# Minibinder interface with EspG

The target is ESX secretion-associated protein EspG.

Target sequence: MTAPLFRLTDEELQLFGAAGDVDTPYLDRLGTAQRSVAVDVAYRALCAHGVALEAGEGLLMPDELVHLLQVRANPERSYRIEVCAEGARSLRHVYDAGGTTVCEDISNDGLHDFDVLPAGRSVQLVLAALTPELQSEPDGVSVRGRVVVSPWSTSEPAPWGRALATADVTVRAPGQAATTVCVVWGDSGTYVVSPAADLTAPDARGLCRMIAAHLGIEQAS

Starting binder: PSKKDPNRQVRYNRLPDGRILEITKYKGAKYVLIRLIDEDDIDEDDADVPIVEYGFFFQYFND

In silico complex, binder last:
């Protein structure tokens, strides 16, 4: 997918409410006093960039967008992939429901790029966020995942040496506790962090297999 | 659902600034109509439709 089906802002998505583990990085930087202005701007912005069409006293939104938002709001299973490296961060959400996969790439400026795919694509999308040939350079493109460095906050000694990049993959489903796997690309090796054991991967594909196994992703067709 | 038109469904979501997002779906339409309104603008025919506070409402449309 080279261009998103829809691009919406944090504030446009706020019009439709929030559920679960929703990321709004631009809105999170605003104080509460700015929300009324943001709502006004968002409503008009839907019309201005062609997401909705003016129709008398309101706006017409396409069914494709409504269906996408329904899947996003109430998924049967969702994934959040956050990759951190060298002052850059990439963020992808993947949602499964009703024979549909929705992919949401989120920029630090609060732009949400949406694509809709047939069922069964979530594993590819999760792993693709983790396995682009990793680049140390940040550029804000979230579809390919960027290696983003964040401070390692644990007090424990780290077998990987200095962390060059990290990734958190979280899986959620209704009625189940969320499951998170952390991947660390260090100068002394690459690790999938687990309470049971530290593991190393021989290459990017080996890493993908280990992550999928730890999350049970390969068993979810 | 609207009391007067069985083909019309309406939902209300209260936004953070206190205003109401009205969402209307007509059966068979390939789009929904949205309006940003004040609570006083709610049609009397729809007065019994609950206002969802800061929630998701797209999951409630029936086709």

Every structure and binding outcome described here comes from computational prediction, not measurement.

## The binder's C-terminal loop

The first design adds F57K to the starting binder and is, by the model's reckoning, the stronger of the two. Phe57 has no steady target contact, whereas Lys57 hydrogen bonds to the backbone of target Ala73. Nearby, binder Tyr60 takes over target Leu69 from binder Phe58, and the binder's Phe61 backbone bonds to target Gln70. A flexible polar side chain may suit this edge better than an unused ring. This design becomes the template, the best so far, on which further mutations are made.

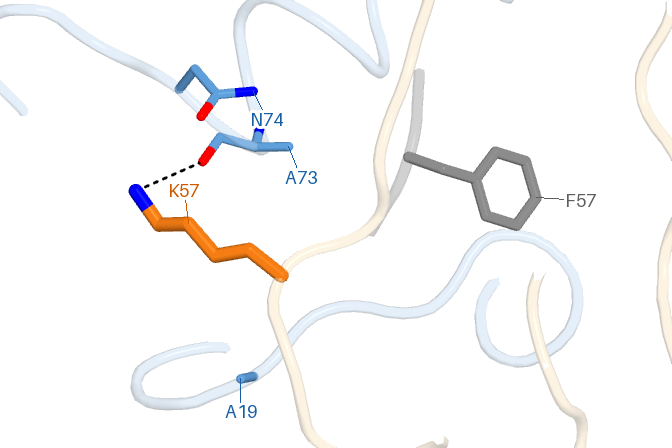
F57K near target Ala19, Ala73 and Asn74, with the old side chain gray, the new one orange and target residues blue. Only one of the repeated predictions is pictured each time, with dashes for its possible hydrogen bonds; only those that persist from model to model count as bonds in the text.

For Y60F, the predicted verdict is neutral. Tyr60 rests against target Val66, Leu69, Gln70 and Ala73, while Phe60 only grazes Val66 and Gln70. New contacts may compensate: binder Phe56 meets target Phe16 and Val66, and binder Asn13 bonds to the backbone of target Leu15. The template keeps tyrosine.

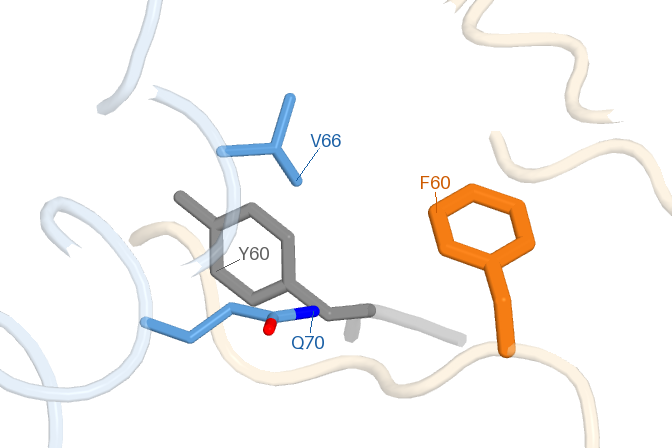
Y60F beside target Val66 and Gln70.

## The binder's sheet and adjoining loops

There is reason to expect that I34M, L36Y and K57S together weaken binding. In the template's third strand, Ile34 lies against target Tyr43, Leu59 and Met61, and Leu36 against target Val39 and Tyr43. The variant cannot be placed reliably on the target. Longer or bulkier side chains may fit this hydrophobic patch poorly, and serine may not reach target Ala73, but no single mutation can be blamed. None is kept.

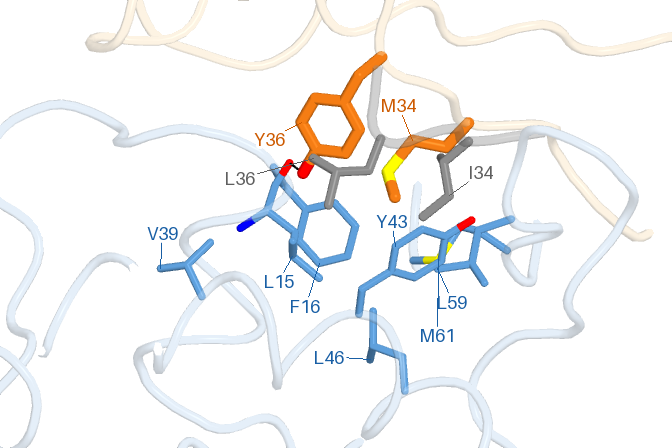
I34M and L36Y among target Val39, Tyr43, Leu59 and Met61.

Computationally, the binder carrying L21W compares unfavorably with the template. Leu21, on the second strand, sits against target Leu15 and Phe16. Tryptophan leaves the binding mode uncertain, perhaps because its double ring, though hydrophobic, is too large for the space. Leucine stays.

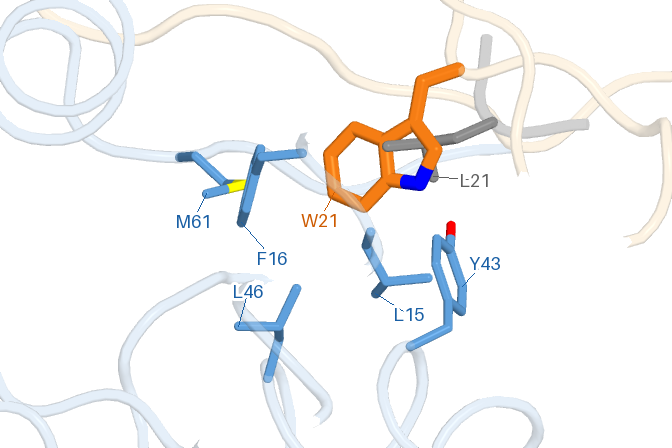
L21W with target Leu15, Phe16 and Tyr43.

The model rates the K25S design a weaker binder than the template. Lys25, also on the second strand, forms a salt bridge with target Asp63, while the short serine finds no lasting partner. The bridge from binder Arg35 to target Glu57 and some C-terminal packing also disappear, so the cost need not be purely local. Lysine is retained.

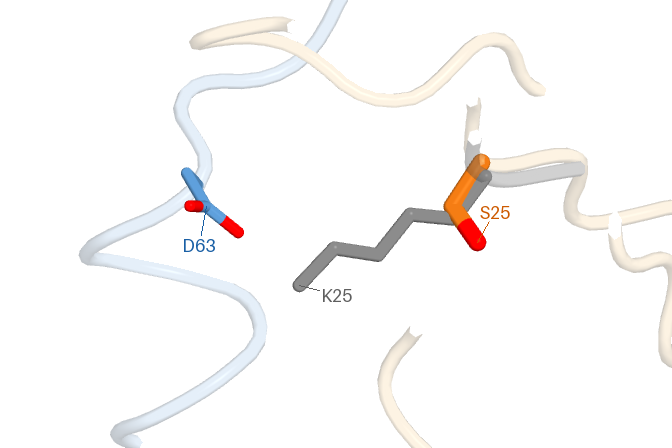
K25S next to target Asp63.

V32Q comes out as a predicted loss and is set aside. Val32 pairs its backbone with that of target Met61 and nestles against target Asp63 and Val66. No dependable complex emerges with glutamine. Valine's compact, nonpolar, strand-favoring side chain probably suits a spot where binder and target strands join.

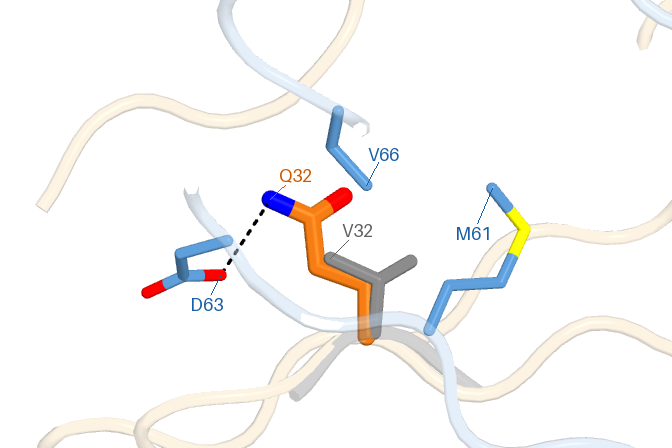
V32Q with target Met61, Asp63 and Val66.

D17K is expected to make binding weaker. Asp17, in the loop between the first two strands, leans on Ser36 and Val39 of a target helix, whereas Lys17 just brushes Ser36. Binder Pro16 also loses target Gln14, and binder Leu36 loses target Val39. Either the added length or the reversed charge may unsettle the loop, and the template is unchanged.

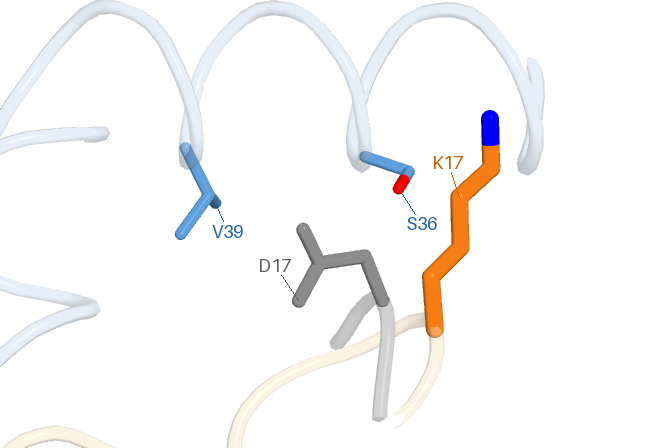
D17K beside target Ser36 and Val39.

In the calculations, the I34Q design binds far less favorably than the template. Ile34 both pairs with the backbone of target Leu59 and fills the space by target Tyr43, Leu59 and Met61. With glutamine, the model finds no convincing bound arrangement. Burying an amide in hydrophobic surroundings is costly, which plausibly explains the large drop. Isoleucine stays.

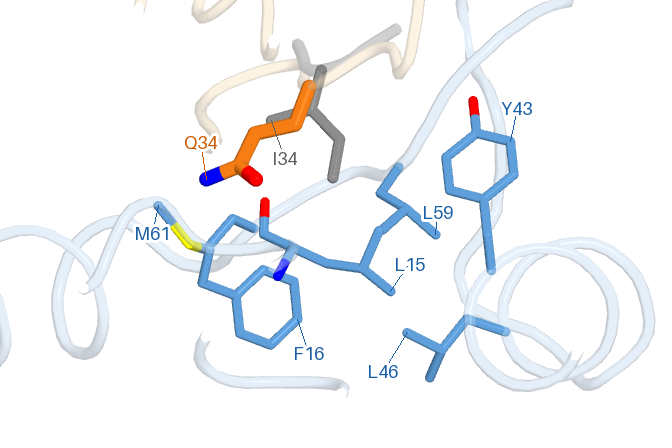
I34Q among target Phe16, Tyr43, Leu59 and Met61.

By the model's estimate, the R35F variant is a weaker binder than the template. Binder Arg35 lies along target Glu57 and forms a salt bridge with it. The variant's pose is uncertain, but phenylalanine cannot pair with a negative charge, which suggests that this third-strand position prefers a basic residue. Arginine remains.

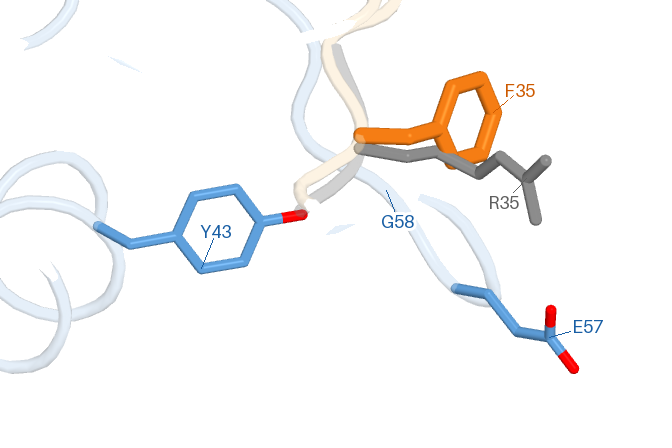
R35F near target Tyr43, Glu57 and Gly58.

The computed verdict on K25E is neutral, and it is not adopted. The salt bridge to target Asp63 goes, Glu25 only skims target Val66 and Gln70, and binder Leu21 gains target Tyr43. Since reversing the charge is tolerated, the missing bridge alone cannot explain the serine result. Side-chain length may matter, though the contacts do not settle this.

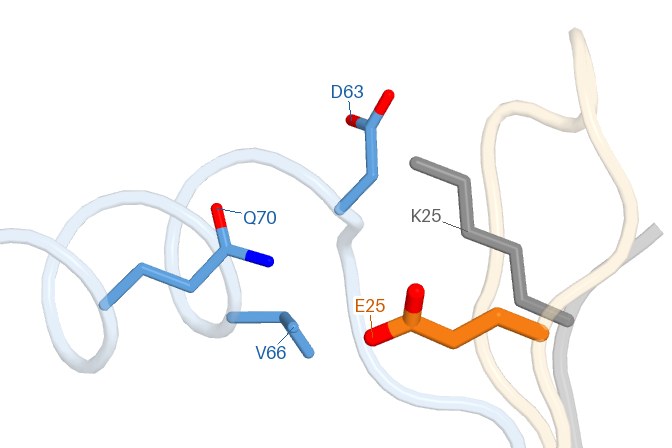
K25E with target Asp63, Val66 and Gln70.

## The binder's N-terminal region and C-terminal loop

There is reason to expect that K3R makes binding neither stronger nor weaker. Neither side chain engages the target steadily from this N-terminal position, and the charge is conserved. Binder Pro16 loses target Gln14 at no evident cost. The template keeps Lys3.

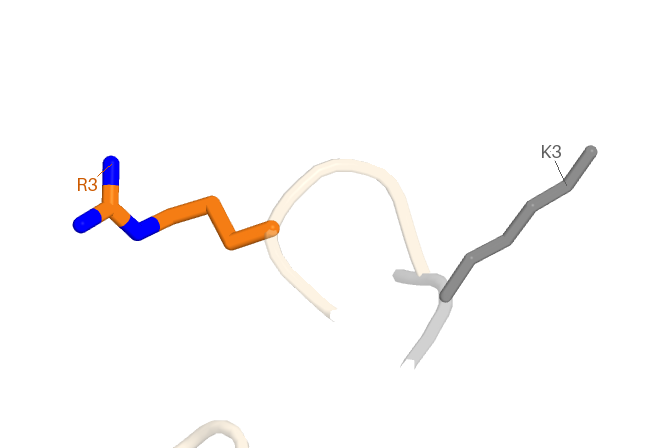
K3R, with no target residue close enough to be drawn.

Computationally, the design carrying L15T and F58P binds more favorably than the template. On the first strand, binder Thr15 preserves the contact with target Leu15. In the loop, Phe58 lies on target Phe16 and Gly17, whereas Pro58 meets Gly17 and Ala73. Binder Tyr54 also settles onto target Gln14, Gly17 and Ala18. Proline may stiffen the loop in a useful shape, but the two mutations are not tested apart. Both enter the template.

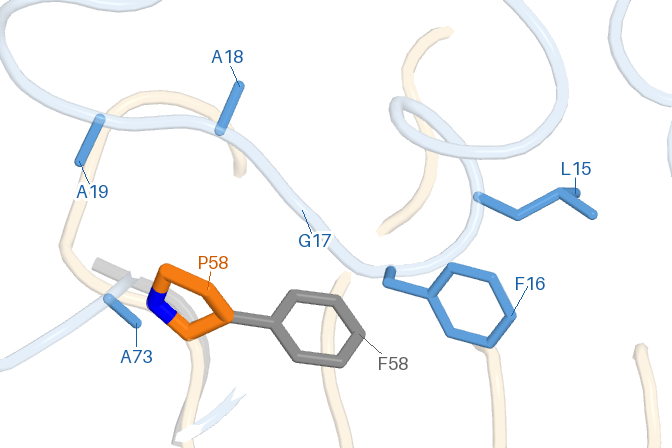
F58P near target Phe16, Gly17 and Ala73.

The model reckons the F56E variant a stronger binder, and it becomes the template. Both side chains make only glancing contact with target Ala18 and Ala19, so direct contacts do not explain the gain. Elsewhere, binder Asn13 bonds to the backbone of target Phe16, the binder's Pro58 backbone bonds to target Asn74, and binder Leu21 reaches target Tyr43, although some loop packing is lost. Glutamate may suit a position that is probably exposed to water.

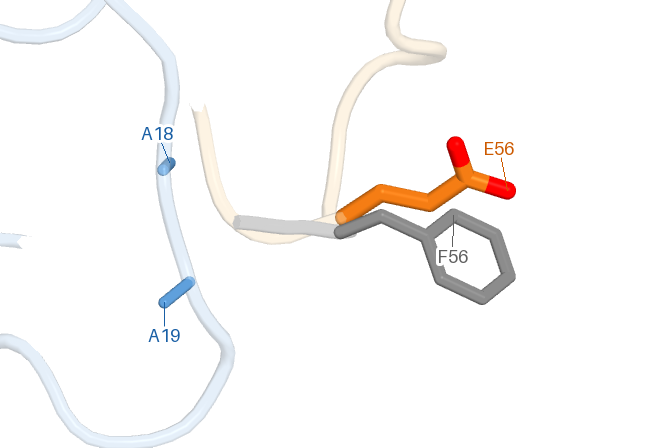
F56E beside target Ala18 and Ala19.

For P16D, the predicted verdict is a loss. Pro16 fits against target Gln14 and Val39, while Asp16 hardly reaches them or the target's Arg35. Binder Asn13, Thr15 and Leu21 lose contacts with target Phe16, Leu15 and Tyr43, respectively. Proline's rigid ring probably helps position this whole stretch, and it stays.

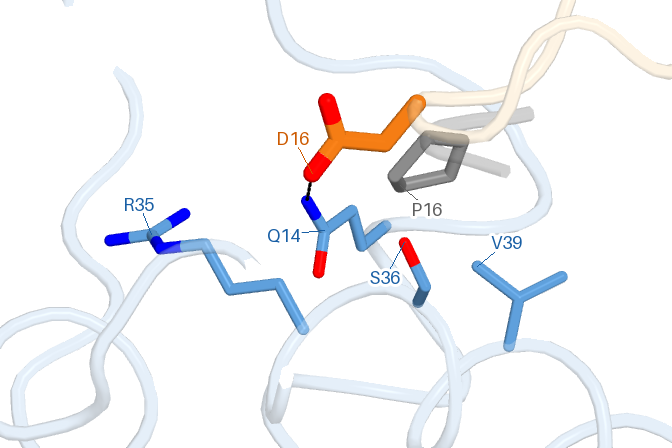
P16D with target Gln14, Arg35 and Val39.

Y12R, I23M and Q59N together are expected to strengthen binding. Position 12 has no steady target contact before or after. On the second strand, Met23 presses against target Phe16, which Ile23 only grazes. In the loop, Asn59 hydrogen bonds to target Gln70, where Gln59 makes marginal contact. Methionine's reach and the better-placed amide are both plausible contributors, though neither is isolated. All three mutations carry forward.

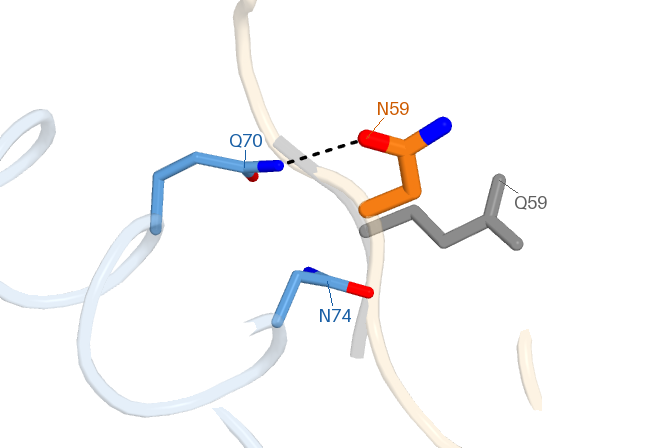
Q59N near target Gln70 and Asn74.

## The binder's third strand and its neighbors

In the computed comparison, the design with V32Y and L33M binds much less favorably than the template. Tyr32 retains valine's backbone pairing and packing partners, and Met33 adds target Leu59 to leucine's contacts with target Gly58 and Leu60. The losses lie elsewhere: binder Met23 shifts from target Phe16 to Val66, binder Tyr60 leaves Val66, and binder Lys57 leaves target Ala73. The large ring may displace its neighbors, although L33M could contribute. Neither is kept.

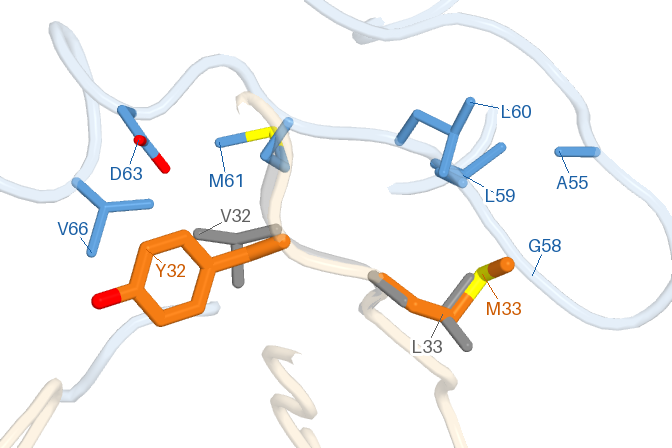
V32Y and L33M along target Gly58, Leu59, Leu60, Met61, Asp63 and Val66.

By the model's reckoning, the variant with N13L and K30P is as good a binder as the template. Leu13 still touches target Phe16 but cannot make asparagine's hydrogen bond to the backbone of target Leu15. Pro30 preserves the backbone bond with target Asp63, presumably through its carbonyl, which needs no lysine side chain. The template stands.

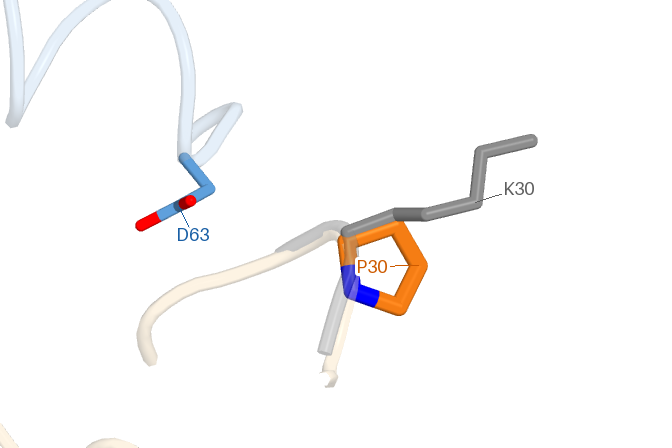
K30P next to target Asp63.

M23L with V32K gives a large predicted loss, and both are dropped. Leu23 gives up methionine's contact with target Phe16 and only brushes target Val66. Lys32 keeps the strand pairing and forms a salt bridge with target Asp63, but binder Lys25 loses its own bridge there. As in the Tyr32 design, binder Tyr60 and Lys57 come away from target Val66 and Ala73. This fits a need for a compact residue at position 32, although M23L may share the cost.

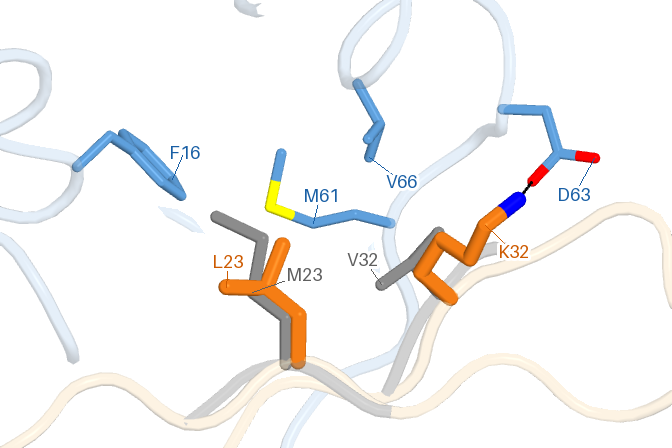
V32K and M23L with target Phe16, Met61, Asp63 and Val66.

## The whole interface

The best design carries Y12R, L15T, I23M, F56E, F57K, F58P and Q59N. It is predicted to bind far better than the starting binder, and its interface is modelled with confidence.

Final binder: PSKKDPNRQVRRNRTPDGRILEMTKYKGAKYVLIRLIDEDDIDEDDADVPIVEYGEKPNYFND

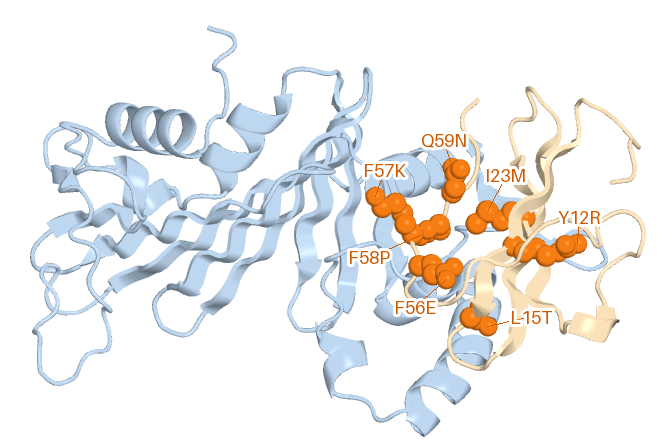
The final complex, with the target pale blue, the binder pale orange and the side chains that differ from the start as orange spheres.

The predictions favor a binder whose third strand pairs with the backbone of target Leu59 and Met61 and whose sheet presents modestly sized aliphatic side chains. Binder Ile34 is central, facing target Phe16, Tyr43, Leu59 and Met61, with binder Leu21, Met23, Val32 and Leu36 completing the hydrophobic face. Glutamine at 32 or 34 and tryptophan at 21 are each disfavored, as are the combinations that put tyrosine or lysine at 32.

Around this core, the predictions favor binder Arg35 opposite target Glu57, and binder Pro16 and Asp17 against the helix bearing target Val39. Phenylalanine at 35, aspartate at 16 and lysine at 17 all fare worse. Position 25 accepts lysine or glutamate better than serine.

In the binder's C-terminal loop, the preferred designs replace phenylalanine with charged residues at 56 and 57 and, as part of a paired change, with proline at 58. Binder Tyr54 and Tyr60 supply aromatic packing, while the loop hydrogen bonds to target Gln70 and Asn74. Overall, the predictions favor a snug aliphatic core and a polar rim, without large hydrophobic side chains that have little to touch.